The target is U6 snRNA-associated Sm-like protein LSm6 from Colletotrichum.

Target sequence: MENGNISQGEGKDPSSFLSDIIGNPVTVKLNSGVVYKGELQSVDGYMNIALEKTEEYVNGVKRRAYGDAFVRGNNVMYISADS

Starting binder sequence: SDEALDQIEEKLEAVAEVIEGASEKEKKIMKKVLKKAEKALKIVKKEASKKNIKKALKILNKAIDIAEASKGHPIIRLVFALPLHMLKKFLKNN

This is the structural model for those sequences.
């Protein structure tokens, strides 16, 4: 019974969920309703998100494209797979 | 505090909307995760006592395990990473 460390008391930190998704396209919806589509480049321990090749959408209409975007976790409503 | 829990609840409600657009297989798993996260949240919204925090953390860790185990469905980990992280951080800091 040497596998007693299956639960290290707290389980896994969900911020690590995204490590194997880095480099892949994602959709990020902000609390404001603005949508960013870009490649996930980093997620920190506060769930702040860095995107590359980022496009901004408002009401389904592309408003602008820019390279790097940084999104504070507080402003994110959800992250989903690029559709 | 109540403001943090309200923000977490809002994020979970947004995930519920995303669930309806997922495949039937993904919906089944996502609904399991959501139900457990909502149960954990409800327990501590009632009262953030040490007893309730411990109970909610056990339930939340099960939700995290389900989401992590869904390797073939990265959308599940994507949509739940933020609200589960926020709730776990709240429970660990209180």
């Amino acid at each position: 019974m040497e596998n007693g460390n299956i639960s290290q008391g707290e389980g896994k930190d969900p911020s690590s969920f995204l490590s194997d998704i880095i480099g892949n396209p994602v959709t990020v919806k902000l609390n404001s309703g603005v949508v960013y589509k870009g490649e996930l480049q980093s997620v920190d321990g506060y769930m702040n998100i860095a995107l590359e090749k980022t496009e901004e959408y408002v009401n389904g209409v592309k408003r602008r494209a820019y390279g790097d975007a940084f999104v504070r976790g507080n402003n994110v409503m959800y992250i989903s797979a690029d559709s | 505090s109540d403001e943090a829990l309200d923000q977490i609840e809002e994020k979970l409600e947004a995930v519920a909307e995303v669930i309806e657009g997922a495949s039937e297989k993904e919906k089944k798993i996502m609904k399991k995760v959501l139900k457990k996260a909502e149960k954990a949240l409800k327990i501590v919204k009632k009262e953030a006592s040490k007893k309730n925090i411990k109970k909610a953390l056990k339930i939340l860790n099960k939700a995290i395990d389900i989401a992590e185990a869904s390797k073939g469905h990265p959308i599940i980990r994507l949509v739940f990473a933020l609200p589960l992280h926020m709730l776990k951080k709240f429970l660990k800091n209180n």

All structures and binding outcomes here are computer predictions, not laboratory measurements.

## Positions 14, 81 and 82

The first variant mutates the binder with A14→V/A81→G/L82→F. A14, in helix 1, touches target M77. In helix 4, A81 lies against target F17 and L18, and L82 against target M47 and V76. Do these mutations weaken the predicted hold?

Yes, greatly, and the starting design remains the parent. No reliable pose emerges, so the cause is uncertain, though larger side chains at 14 and 82 may crowd the interface.

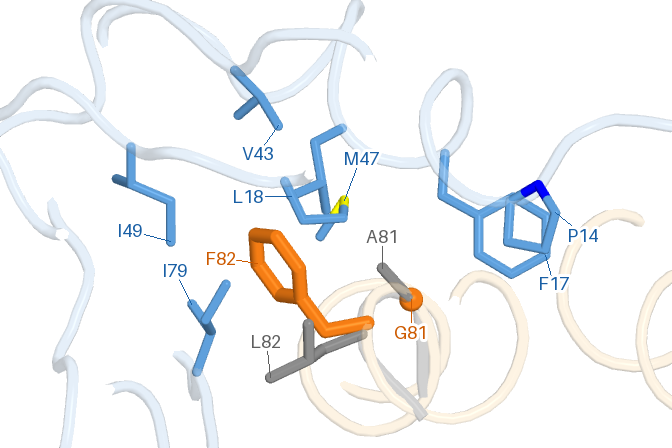
L82→F and A81→G overlaid on the parent's pose near target F17, L18 and M47, with old side chains gray, new ones orange and target residues blue. Throughout, dashed lines are the polar contacts of just the one model drawn; some don't hold up in repeat predictions, and the text doesn't count them.

## Positions 68, 78 and 84

Binder E68, in helix 3, forms a salt bridge with target K12 and touches F17. In helix 4, L78 nestles among target L18, I21, V26 and I79 through A81, while L84 covers target P14 and F17. Tighter or looser predicted binding after E68→R/L78→F/L84→D?

Much looser, with no dependable pose. Aspartate on a hydrophobic patch is one suspect, but charge reversal at 68 or bulk at 78 could also contribute.

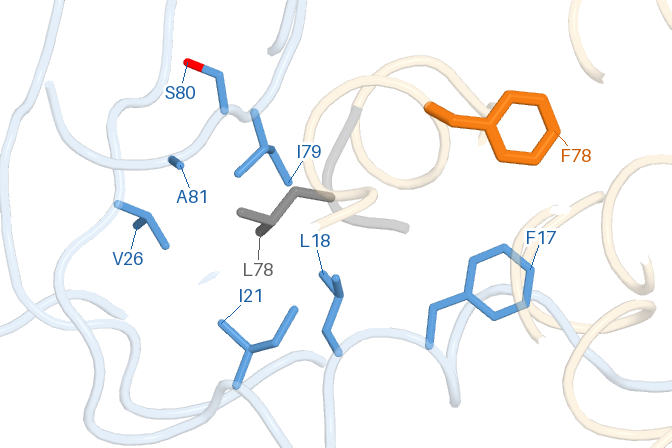
L78→F overlaid on the parent's pose among target L18, I21, V26 and I79.

## Histidine 85

Binder H85, in helix 4, hydrogen bonds to target D13 and the G45 backbone, and touches P14 and M47. Is the H85→F variant predicted to hold on as well as before?

Yes, and even better, so it becomes the parent. Phenylalanine gives up the hydrogen bonds but contacts target P14, S15, G45, Y46 and M47. Broad nonpolar packing appears to be worth more here.

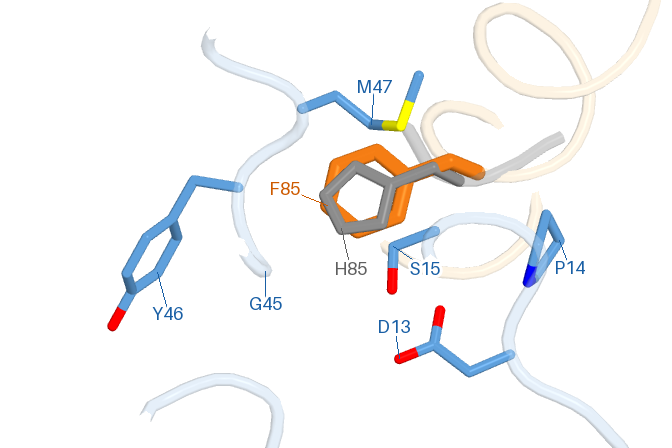
H85→F beside target P14, S15, Y46 and M47.

## Positions 68, 77 and 81

Binder R77, in helix 4, rests on target F17, hydrogen bonds to its backbone and pairs with target D20. Binder E68 and A81 also touch F17. Does E68→K/R77→L/A81→S reduce the modelled grip?

Yes, sharply, and no convincing pose remains. Removing the salt bridges to target K12 and D20 together may be costly, though no mutation can be singled out.

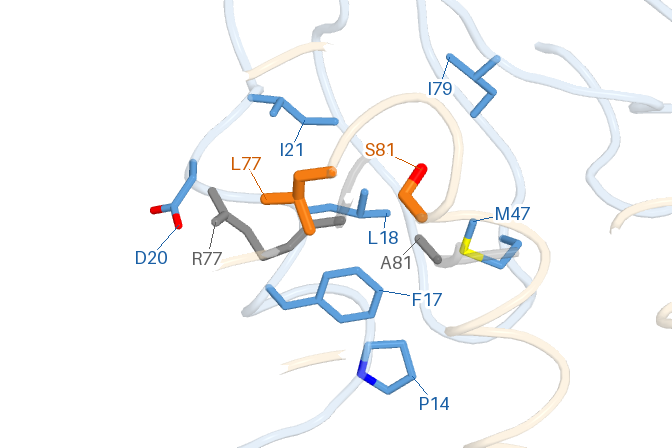
A81→S and R77→L near target F17, L18 and D20.

## Arginine 77

R77→Q changes only the binder arginine that engages target F17 and D20. Is binding predicted to tighten or loosen?

It loosens, and the parent stays. Glutamine still touches F17 but loses the salt bridge and backbone hydrogen bond, which suggests those polar contacts help this parent.

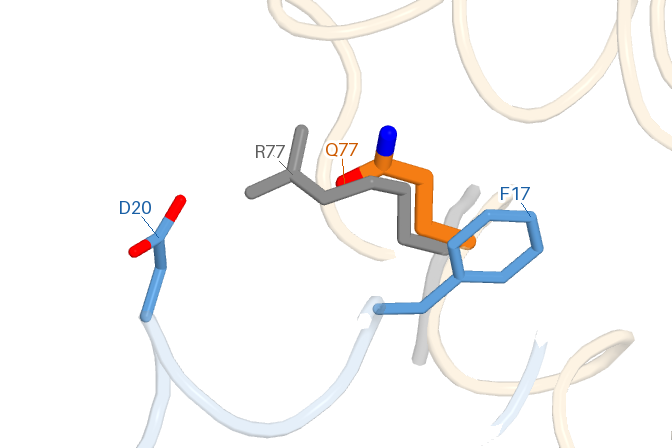
R77→Q beside target F17 and D20.

## Positions 67, 77 and 81

A67→V/R77→L/A81→S alters three binder neighbors of target F17, with A67 approaching from helix 3. Does the modelled hold stay as good?

No, it is far poorer, without a trustworthy pose. The R77→L/A81→S pair has now fared badly twice in this parent, possibly because nothing replaces the arginine's polar contacts.

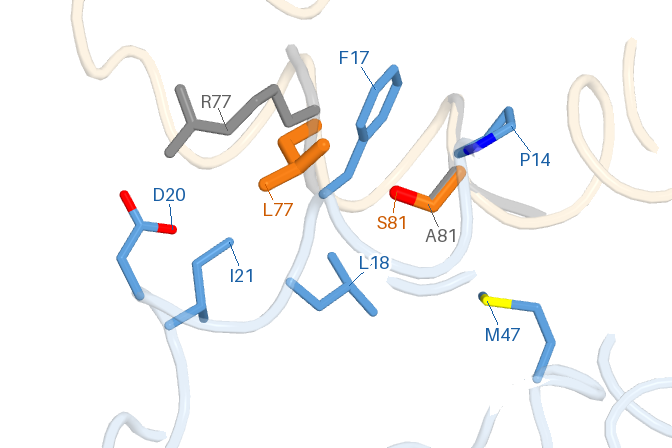
R77→L and A81→S overlaid on the parent's pose near target F17, L18 and D20.

## Positions 81, 84 and 88

Binder A81 and L84 both meet target F17, and K88, further along helix 4, hydrogen bonds to the target backbone at E10 and K12. Does A81→G/L84→V/K88→Y weaken predicted binding?

Yes, severely, leaving no credible pose. Glycine and valine are smaller and less helix-friendly than the residues they replace, which may matter, but the tyrosine's role cannot be separated.

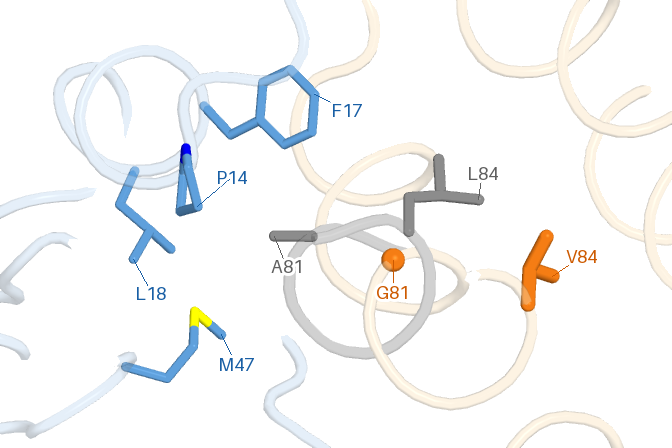
A81→G and L84→V near target P14, F17 and L18.

## Glutamate 68

E68→S removes the binder carboxylate that pairs with target K12, shortening a side chain that also touches F17. Tighter or looser in the prediction?

Neither, really, and the parent is kept. Serine still contacts F17, so the salt bridge seems dispensable.

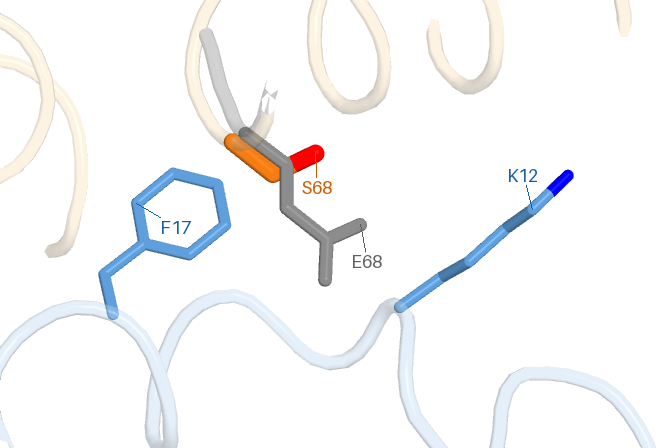
E68→S beside target K12 and F17.

## Positions 75, 81 and 82

I75→N/A81→S/L82→I lies entirely in helix 4. Binder I75 only grazes target A81, binder A81 meets target F17 and L18, and L82 meets target M47 and V76. Is the variant expected to hold on as well?

Yes, better still, and all three mutations carry forward. N75 hydrogen bonds to the backbone of target A81, S81 keeps the alanine's contacts, and I82 adds target I79. Binder V79 gains a backbone hydrogen bond with target I79, and binder A14 reaches target Y78.

Some contacts go, including the hydrogen bond from binder R77 to target F17. Better anchoring along the target's strand may outweigh these losses, though the credit belongs to the set.

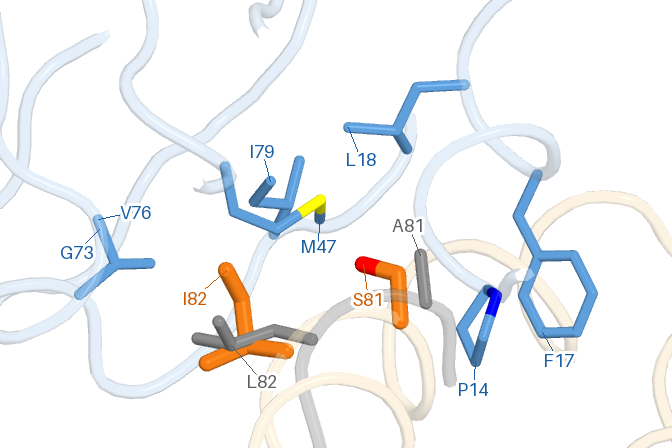
L82→I and A81→S near target L18, M47, V76 and I79.

## Positions 14, 75 and 82

Binder A14 now touches target M77 and Y78, N75 bonds to target A81, and I82 meets target M47, V76 and I79. Does A14→L/N75→V/I82→L reduce the computed hold?

Yes, drastically, and no reliable pose is found. Leucine served at 82 earlier, so crowding at 14 or losing the asparagine's hydrogen bond seems a likelier cause.

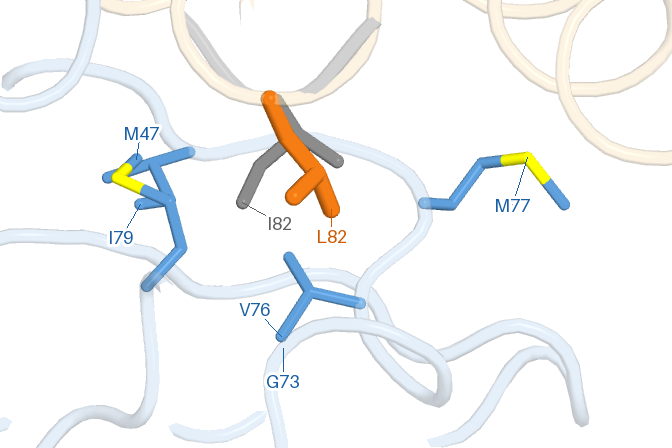
I82→L overlaid on the parent's pose near target M47, V76 and I79.

## Positions 10, 11 and 92

In helix 1, binder E10 brushes target M77, while K11 touches it and hydrogen bonds to target N31 and the V76 backbone. Binder K92 has no lasting contact. Tighter or looser predicted binding after E10→W/K11→Y/K92→S?

Far looser, with no settled pose. Two bulky aromatics may fit poorly where a slender lysine supplied hydrogen bonds.

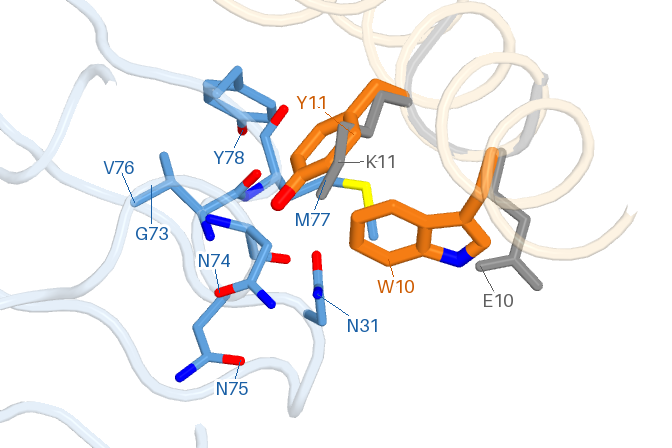
K11→Y and E10→W overlaid on the parent's pose near target N31, V76 and M77.

## Serine 81

Binder S81 sits against target F17 and L18. Does the S81→R variant hold on as well in the model?

No, far less well, and it lacks a dependable pose. This lone mutation suggests that the snug hydrophobic site cannot take a long, charged side chain.

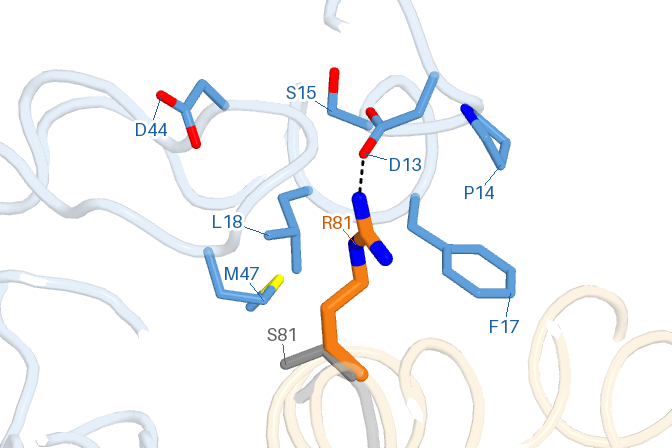
S81→R near target F17, L18 and M47.

## Positions 57, 77 and 81

Binder L57, in helix 3, makes no steady target contact. R77 engages target F17 and D20, and S81 target F17 and L18. Does L57→E/R77→K/S81→G weaken the predicted hold?

Yes, and the parent stays. K77 preserves the arginine's contacts, but G81 only skims target P14, F17 and M47, and binder A14 loses target Y78. Thinner packing at 81 is plausible, though E57 could affect the binder's own fold.

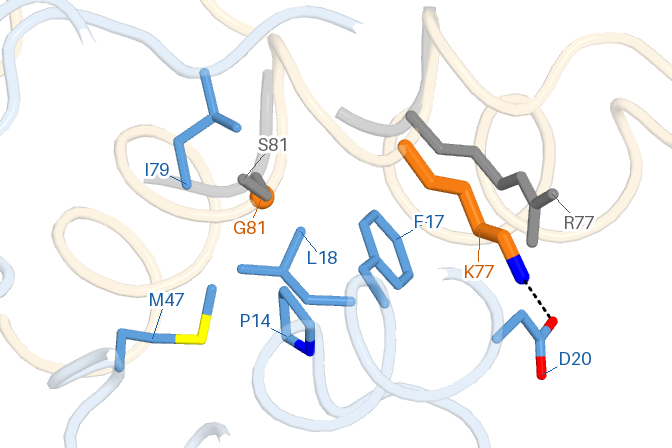
S81→G and R77→K near target F17, L18 and D20.

## Positions 14, 57 and 85

A14→T/L57→F/F85→L changes the binder alanine facing target M77 and Y78, the noncontacting L57, and the ring against target P14, S15, Y46 and M47. Is modelled binding tighter or looser?

Much looser, with no convincing pose. Losing the ring may hurt, and this is also the third poor variant to enlarge position 14, always alongside other mutations.

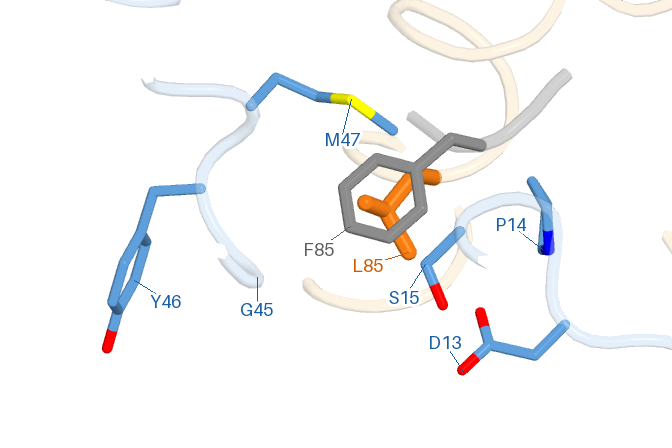
F85→L near target P14, Y46 and M47.

## Positions 54, 64 and 85

In helix 3, binder K54 has no regular target partner, while I64 touches target K12, P14 and F17. Binder F85 spans target P14, S15, Y46 and M47. Is K54→E/I64→T/F85→M predicted to hold on as well?

No, the hold is far weaker. T64 keeps its neighbors but is less hydrophobic, and M85 retains only target S15 and M47. Binder M86 gains target M47, while binder A14 and L78 lose target Y78 and L18, respectively. Reduced nonpolar coverage may explain the decline.

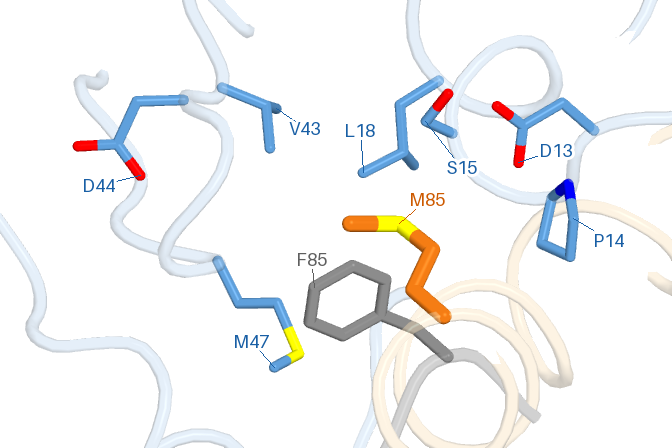
F85→M near target P14, S15 and M47.

## Phenylalanine 85

F85→V changes only the binder ring that reaches target P14, S15, Y46 and M47. Does it reduce the expected hold?

Yes, so phenylalanine stays. Valine keeps the other partners but misses Y46, and binder A14 loses target Y78. New contacts from binder K89 to target G45 and Y46, and from E68 to target F17, apparently cannot replace the ring's broad surface.

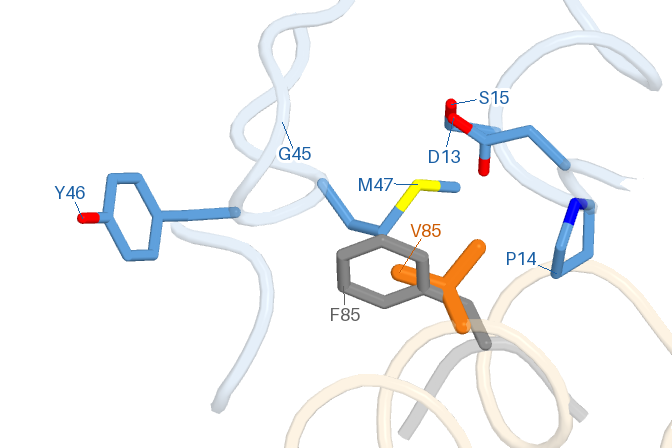
F85→V near target P14, Y46 and M47.

## Positions 67, 77 and 88

Binder A67 and R77 touch target F17, with R77 also pairing with D20. Binder K88 hydrogen bonds to the target backbone at G11 and K12. Tighter or looser predicted binding after A67→V/R77→L/K88→Y?

Tighter, and the variant becomes the parent. V67 and L77 both contact target F17, and Y88 lies against target K12, D13 and P14. Binder K71 takes over the salt bridge to D20. Binder E68 regains target F17 and L78 gains target V26, while S81 loses F17.

Each of these mutations appeared earlier in a much poorer variant, so context matters. Here leucine at 77 may be affordable because D20 finds another partner.

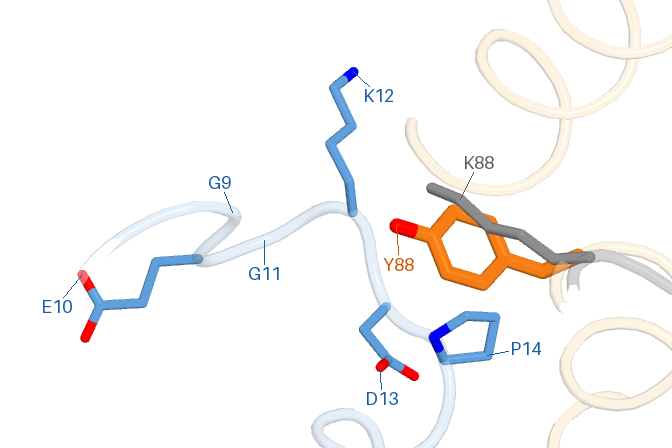
K88→Y beside target K12, D13 and P14.

## What the target wants

That last variant is the best overall, predicted to bind far better than the start. It carries A67→V/I75→N/R77→L/A81→S/L82→I/H85→F/K88→Y.

Final binder sequence: SDEALDQIEEKLEAVAEVIEGASEKEKKIMKKVLKKAEKALKIVKKEASKKNIKKALKILNKAIDIVEASKGHPNILLVFSIPLFMLYKFLKNN

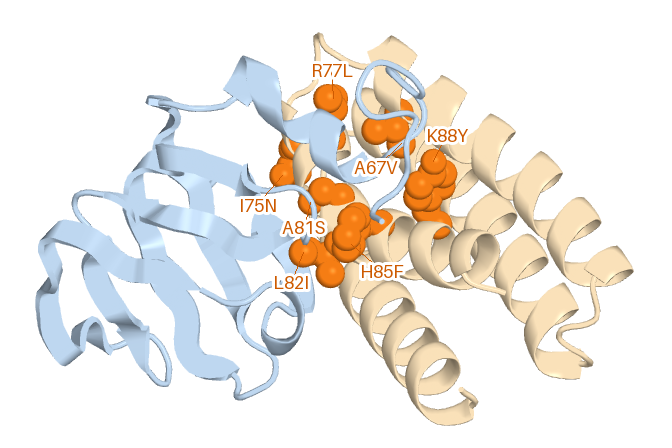
The final complex, with the target pale blue, the binder pale orange and side chains that differ from the start as orange spheres.

The predictions favor a mostly hydrophobic helix 4. Binder L78 and I82 cover the surface running from target L18 and I21 to V76 and I79, while binder I64, V67, L77 and L84 surround target F17. The clearest single preferences are phenylalanine at binder 85, against target Y46 and M47, and a small residue at 81, alanine or serine.

Around this core, the best model has binder K11 bonded to target N31 and V76, N75 and V79 bonded to the target backbone, and Y88 against target P14. A positive partner for target D20 seems useful, whether from binder 77 or 71, whereas the salt bridge from binder 68 appears optional.

The predictions disfavor arginine at binder 81, valine at 85 and, in the setting tested, glutamine at 77. With less certainty, since these came in combinations, they also argue against glycine at 81, anything larger than alanine at 14, aromatics at 10 and 11, and charge at 84.